The starting design is a 63-residue minibinder whose two helices lie against the strands and neighbouring loops of ImmA, a metallopeptidase from Clostridia.

Target, possibly a single domain of the protein: MNRRIKRIIAYYKRKLGTNDPLKIAQYLKIQVYFCPLGNIAGNYVYIRRVKWIFVNSDIEDDVFRQIVLAHELGHAILHPKENCAFMAHQTLLLTSRIERQANMFAAHLLISDDLLRNFSDFTHSQFCDCTGYPEELLNLRLIEQ

Starting binder: QSEKERKIEQLEELIEEFERAIERLEDIDDLSDDEKEQLEIYRAIIRAVRRMVEQYERELEEQ

Structure prediction before any mutation:
């Protein structure tokens, strides 16, 4: 899984010159909306051959909002035809695997090799304080280096 | 057709698909926690999309 994720991210970096999840989504013709969603951070759906990403506009933290978008983009790329409504009655283990893979995608997309090199002298806590990323995301990025 | 009329049609189709998904979930007797969360997500999205349709419709009337 990590090798596939790394190849996908490297492809968009070469093709688009960016790791910005919004620009990648736009290139893929994914419909992205920032709208009030209450306590829901975001969602990905595939309906009538159109990919939709919804991100809660009430999220005040710009970094966390980026993480949510990158997570949903991970679903759009890794699990393109999986909807939560069509996943009714699926086992918790499958749902956890899919969510873990989306989190791994977000970690690798947002925490690039260049970013890690720029903070190579920092502790994990110092890295997270400076970047605003939670330590859990950094830990996911560092698994299977 | 104007770009706004095209967008309204797309959003209305999206609402219909979410309404069908909601109906399927509501027919399940004992929803899991994941299914309950998804139902709330779909309801929140429909509310947001309906507001977007209303905004586009107001903008068309002001042309």
């Amino acid at each position: 899984m990590n090798r596939r994720i790394k190849r996908i991210i490297a492809y968009y970096k070469r093709k688009l010159g960016t790791n910005d999840p919004l620009k990648i989504a736009q290139y893929l013709k994914i419909q992205v909306y920032f709208c009030p969603l209450g306590n829901i951070a975001g969602n990905y759906v595939y309906i009538r051959r159109v990919k939709w990403i919804f991100v809660n506009s009430d999220i005040e933290d710009d970094v966390f909002r980026q993480i949510v978008l990158a997570h949903e983009l991970g679903h759009a790329i890794l699990h393109p035809k999986e909807n939560c409504a069509f996943m009714a009655h699926q086992t918790l283990l499958l749902t956890s695997r899919i969510e873990r893979q989306a989190n791994m995608f977000a970690a690798h997309l947002l925490i690039s090799d260049d970013l890690l090199r720029n903070f190579s002298d920092f502790t994990h806590s110092q890295f997270c304080d400076c970047t605003g990323y939670p330590e859990e995301l950094l830990n996911l990025r560092l698994i299977e280096q | 057709q104007s770009e706004k009329e095209r967008k309204i049609e797309q959003l209305e189709e999206l609402i219909e698909e979410f309404e069908r998904a909601i109906e399927r979930l509501e027919d399940i007797d004992d929803l899991s926690d994941d299914e309950k969360e998804q139902l709330e997500i779909y309801r929140a999205i429909i509310r947001a999309v309906r507001r977007m349709v209303e905004q586009y419709e107001r903008e068309l009337e002001e042309q």

On the binder's first helix, L11, L14 and F18 cover target W52, F54, V45 and I47, while E17 pairs with target R48. On the second, I45 and V49 meet target F54, and M52 rests on target Y33. All structures and binding outcomes here come from computer prediction, not from experiment. Each round edits the incumbent, the best design so far, and residues belong to the binder unless marked as the target's.

Q: I45 lies against target N43 and F54, A48 against target C35, and Q55 has no lasting contact. Would you expect I45M/A48G/Q55R to help the binder engage the target?

A: Yes, it is predicted to help, and this variant becomes the incumbent. M45 keeps the old partners and adds target L37, perhaps through its longer, flexible side chain. G48 only grazes target C35 and P36, and R55 stays free. Nearby, M52 gains target C35 while A44 loosens from target L37. This round cannot apportion the credit.

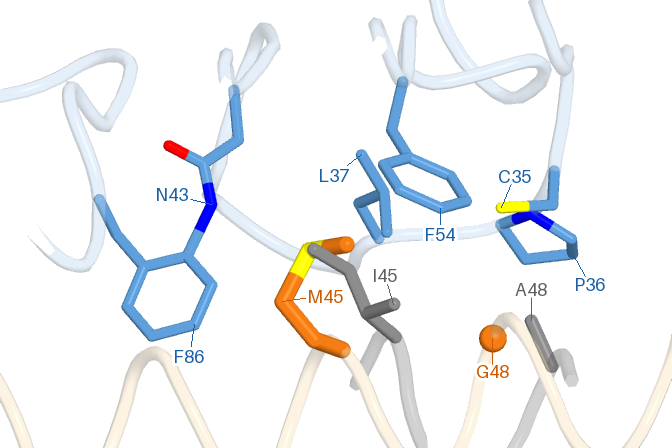
I45M and A48G near target C35, P36, L37, N43 and F54, with old side chains gray, new ones orange and target residues blue. Only one of the repeated predictions is pictured each time, with dashes for its possible hydrogen bonds; the description keeps to bonds found in a majority of the models.

Q: Q10 grazes target W52, E37 grazes target Q90, and E17 touches target I47 and forms a salt bridge with target R48. Does Q10L/E17K/E37F bind less well than the incumbent?

A: Yes, far less well in the prediction, which finds no reliable placement. Putting a positive lysine beside target R48 is a plausible cause, though the other edits may contribute.

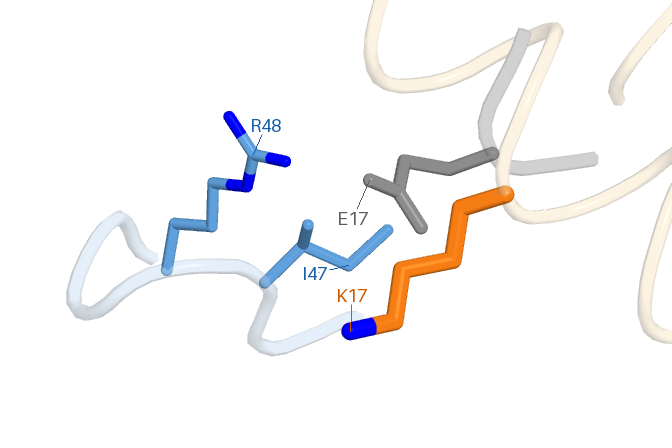
E17K beside target I47 and R48.

Q: F18 rests on target V45 and I47. Would F18M make the binder better?

A: Probably not; it looks worse, and its position on the target becomes uncertain. A flexible methionine may cover this hydrophobic patch less well than a broad, rigid ring.

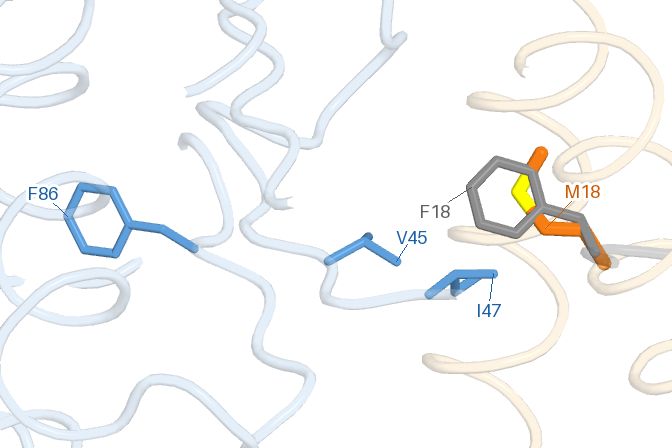
F18M near target V45, I47 and F86.

Q: E17 pairs with target R48, Q38 has no regular partner, and I41 meets target I40. Should E17M/Q38I/I41V help engagement?

A: No, it should hinder it greatly, and no convincing complex emerges. Methionine cannot form the salt bridge and valine has less reach than isoleucine, so either loss could matter.

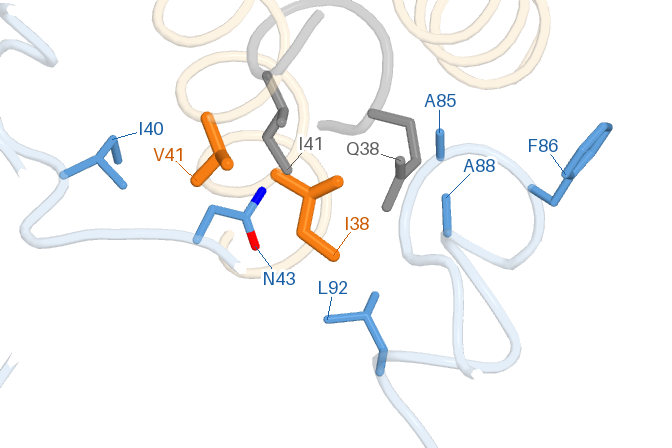
I41V and Q38I near target I40, N43, A85 and F86.

Q: E17 still sits by target I47 and R48. Does E17D, on its own, bind less well than the incumbent?

A: No, it is predicted to bind better, and it is kept. D17 retains the salt bridge and the contact with target I47, though it no longer packs against target R48. The shorter acid may hold its charge in place with less flexibility to lose.

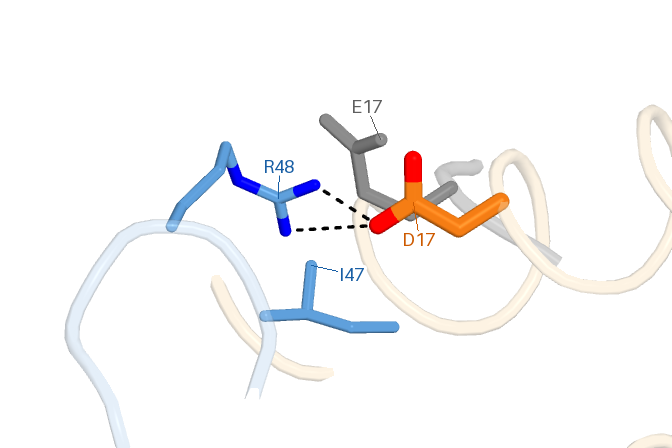
E17D beside target I47 and R48.

Q: E13 also forms a salt bridge with target R48, L14 covers target W52 and F54, and V49 touches target F54. Would E13M/L14F/V49H improve the binder?

A: Probably not; it looks far worse, with no dependable binding arrangement. Removing an acid and crowding target F54 with bulky rings are both possible explanations.

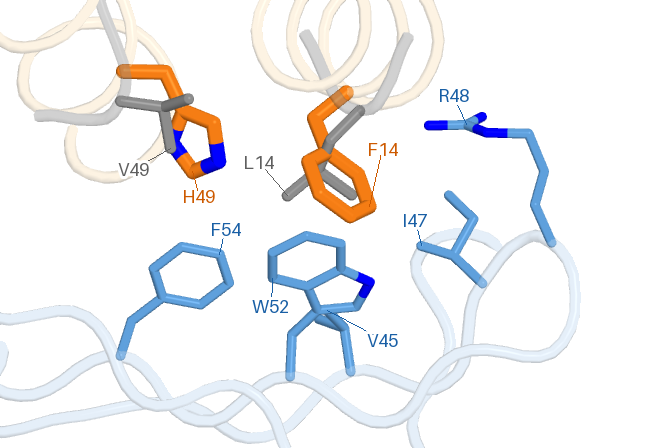
L14F and V49H near target V45, I47, W52 and F54.

Q: L11 nestles against target Y33 and W52. Would you expect L11I to help?

A: No, it should hinder engagement. I11 touches the same residues, so the contacts do not explain the drop. Isoleucine branches closer to the backbone, which may suit the helix or these rings less well.

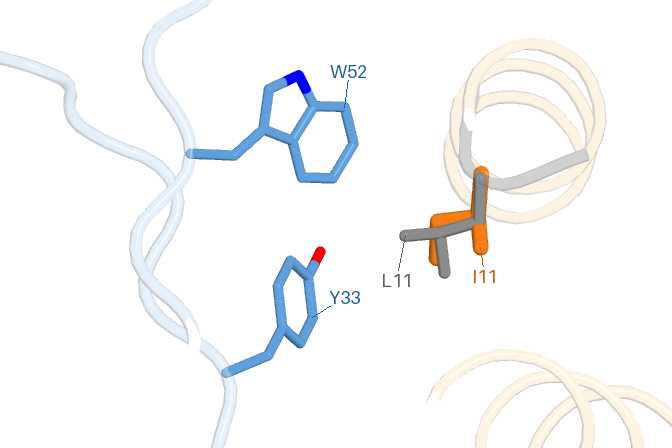
L11I against target Y33 and W52.

Q: K36 makes no sustained contact with the target. Does K36R bind less well than the incumbent?

A: No, about as well by prediction, and the incumbent stays. R36 finds no partner either, as might be expected of a like-for-like charge away from the interface.

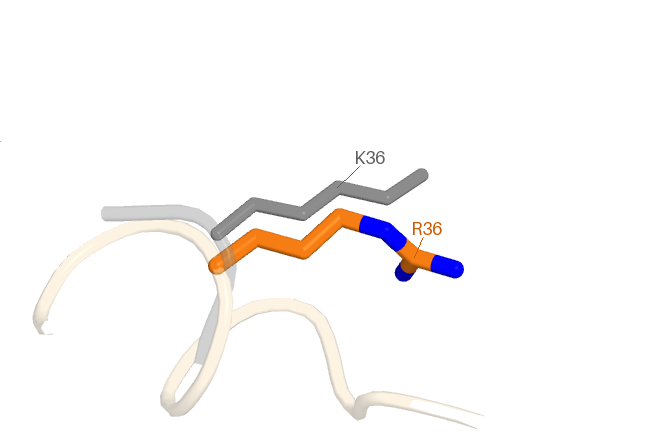
K36R, with no target residue near enough to draw.

Q: L14 lies on target W52 and F54, A44 brushes target P36, L37 and I40, and R51 leans on target P36. Would L14Q/A44M/R51K make the binder better?

A: Probably not; it looks far worse and cannot be placed with confidence. A polar glutamine against the aromatic rings is the likeliest problem, although it is not tested alone.

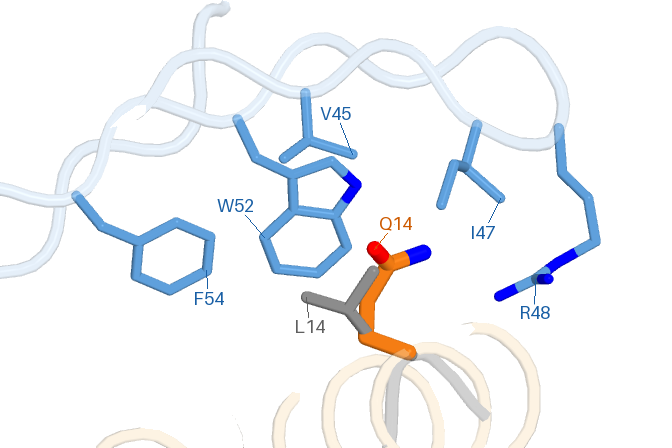
L14Q, laid onto the earlier design's pose, near target V45, I47, W52 and F54.

Q: K7 now only skims target Q31 and Y33, L11 contacts target Y33 and W52, and E35 has no steady partner. Would you expect K7E/L11K/E35P to aid engagement?

A: No, it should hinder it badly, leaving the binding mode unresolved. Lysine brings charge to a hydrophobic contact, proline can disrupt a helix, and the charge reversal at position 7 may add to the cost.

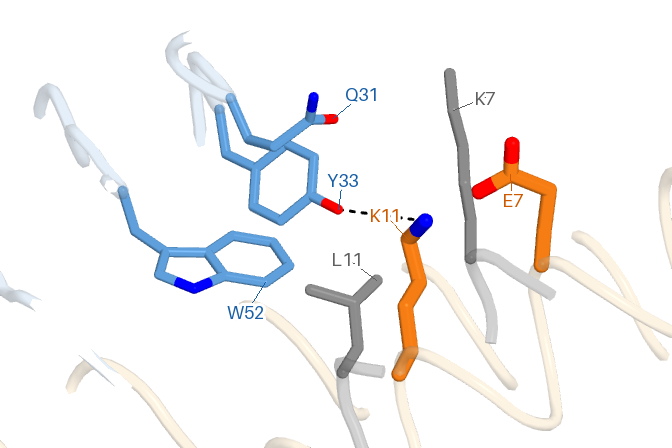
L11K and K7E near target Q31, Y33 and W52.

Q: L11 touches target Y33 and W52, while D17 touches target I47 and pairs with target R48. Does L11I/D17N bind less well than the incumbent?

A: Yes, far less well as modelled, with no trustworthy pose. L11I alone does less harm, which implicates D17N. Asparagine is about the size of aspartate but neutral, suggesting that the negative charge matters.

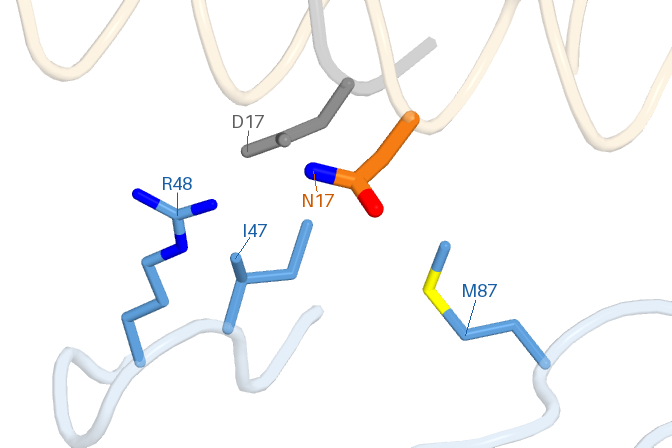
D17N near target I47, R48 and M87.

Q: M45 spans target L37, N43 and F54. Would restoring the original residue with M45I improve the binder?

A: Probably not; it looks worse. I45 loses target L37, and gains elsewhere do not compensate: K7 hydrogen-bonds to target Y33, F18 meets target I47, and I41 meets target N43. This isolated edit suggests that methionine's reach is useful.

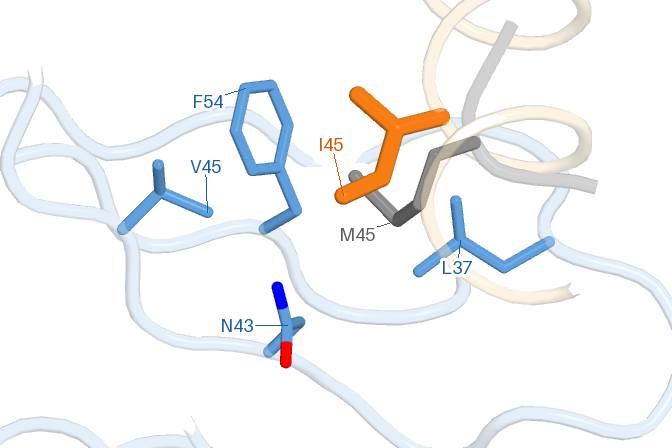
M45I near target L37, N43, V45 and F54.

Q: K7 skims target Q31 and Y33, and L11 and L14 together cover target Y33, W52 and F54. Should K7E/L11F/L14K help the binder engage?

A: No, it should hinder it severely, and the complex is no longer well defined. Burying a lysine against target W52 and F54 is probably costly, but the other edits cannot be cleared.

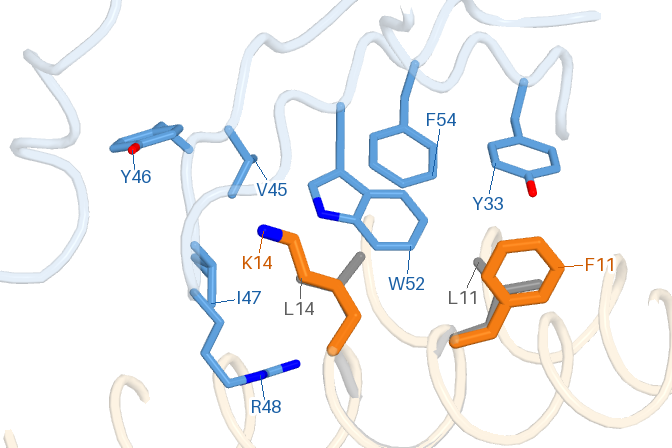
L14K and L11F, laid onto the earlier design's pose, near target Y33, W52 and F54.

Q: A44 lies just within reach of target P36, L37 and I40. Does A44T bind less well than the incumbent?

A: No, computed binding is better, and this variant takes over. T44 settles against target L37 and I40, so its modest extra bulk seems to fill a gap beside this loop.

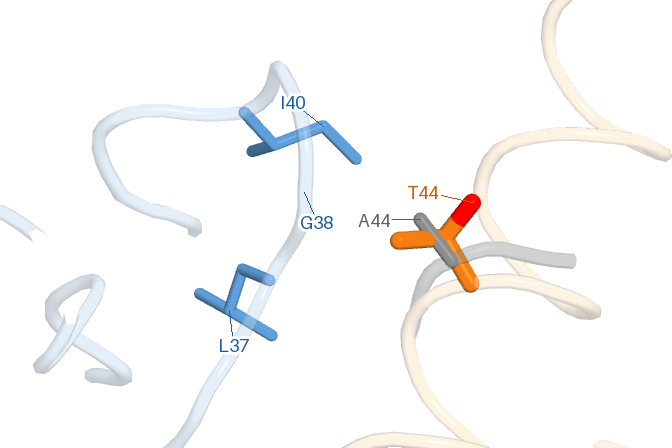
A44T beside target L37, G38 and I40.

Q: F18 rests on target V45, T44 meets target L37 and I40, and G48 grazes target C35 and P36. Would F18N/T44I/G48V make the binder better?

A: Probably not; it looks far worse, and the binder has no clear seat. Asparagine gives up hydrophobic cover, while the larger residues at 44 and 48 may crowd the target's loop.

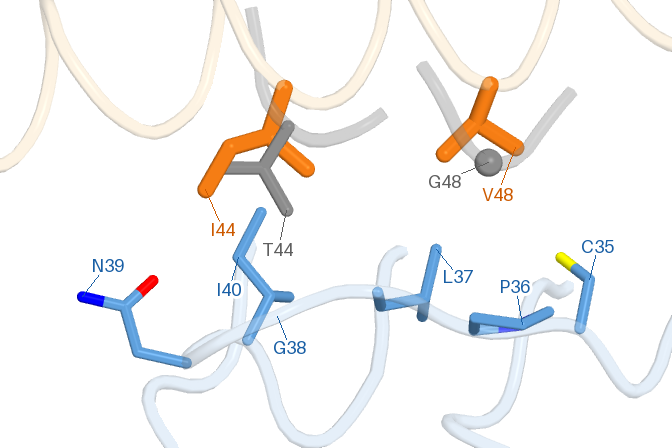
T44I and G48V near target C35, P36, L37 and I40.

Q: L11 sits on target Y33 and W52, G48 is close to target C35 and P36, and R51 touches target P36. Would you expect L11Y/G48N/R51K to help?

A: No, it should hinder engagement greatly, and no credible placement results. Tyrosine and asparagine both add bulk where room may be scarce, though neither can be singled out.

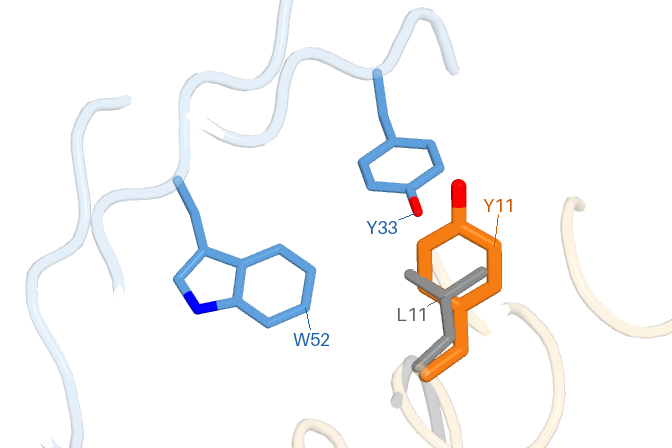
L11Y, laid onto the earlier design's pose, by target Y33 and W52.

Q: A21 has no regular contact, and R51 leans on target P36. Does A21M/R51V bind less well than the incumbent?

A: No, it is predicted to bind better and becomes the incumbent. M21 reaches target I47, and V51 keeps the contact with target P36 using a compact nonpolar side chain suited to proline's ring. Either edit could supply the gain.

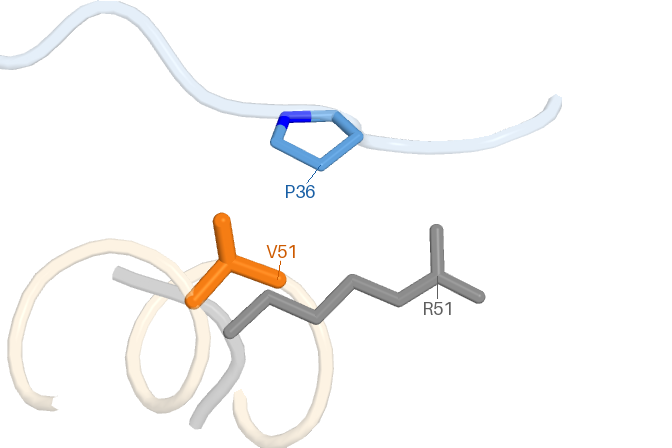
R51V beside target P36.

Q: Neither E26 nor Y42 has a steady target partner in the incumbent, while M52 lies on target Y33 and C35. Would E26L/Y42D/M52V improve the binder?

A: Probably, yes, and these edits are carried forward. V52 keeps the same partners, and L26 and D42 make no lasting contact, so the contacts leave the gain unexplained. A snugger valine or an effect on the binder's own fold is possible.

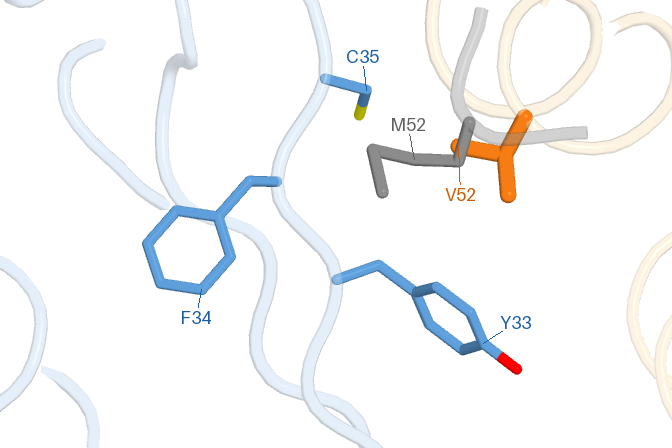
M52V near target Y33, F34 and C35.

Q: Y56 rests against target Y33. Would you expect Y56W to help the binder engage?

A: No, it should hinder it greatly. W56 still touches target Y33, so no lost contact accounts for this. The larger ring may fit awkwardly, or the tyrosine hydroxyl may matter.

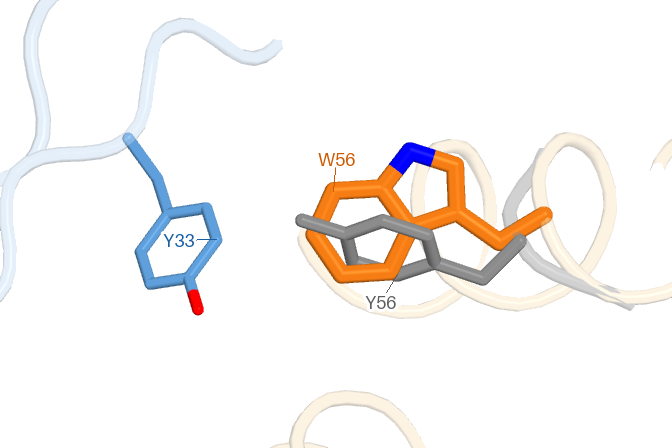
Y56W against target Y33.

The best design overall is the incumbent from round 18, carrying E17D/A21M/E26L/Y42D/A44T/I45M/A48G/R51V/M52V/Q55R. It is predicted to bind far better than the start, with a confidently modelled interface.

Final binder: QSEKERKIEQLEELIEDFERMIERLLDIDDLSDDEKEQLEIDRTMIRGVRVVVERYERELEEQ

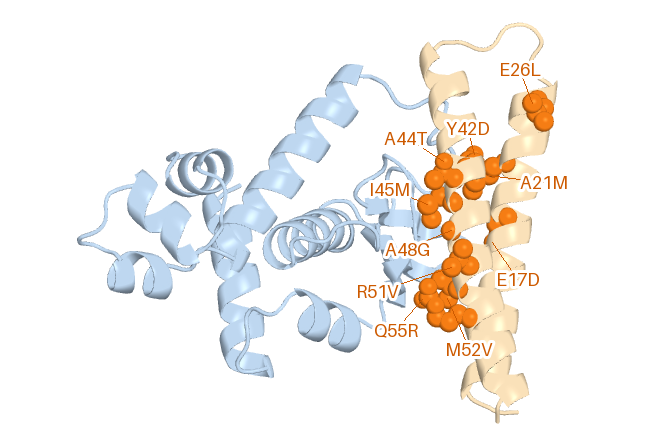
The whole final complex, with the target pale blue, the binder pale orange and side chains that differ from the start as orange spheres.

For this target, the predictions favor closely fitted hydrophobic side chains over the strands: L11 and L14 on target Y33, W52 and F54, F18 on target V45, V49 on target F54, and Y56 on target Y33. They favor flexible M45, reaching from target F54 to L37, and small T44 beside target L37 and I40. Target R48 appears to want acidic partners, supplied by E13 and D17, with aspartate preferred to glutamate at 17. I41, G48, V51 and V52 line the target's loop and adjoining strand, though their individual value is not established.

The predictions argue against isoleucine at 11 or 45, methionine at 18, tryptophan at 56 and loss of the negative charge at 17. More tentatively, since the evidence comes from combined edits, they discourage charged or aromatic replacements at 11 and 14, and extra bulk at 48.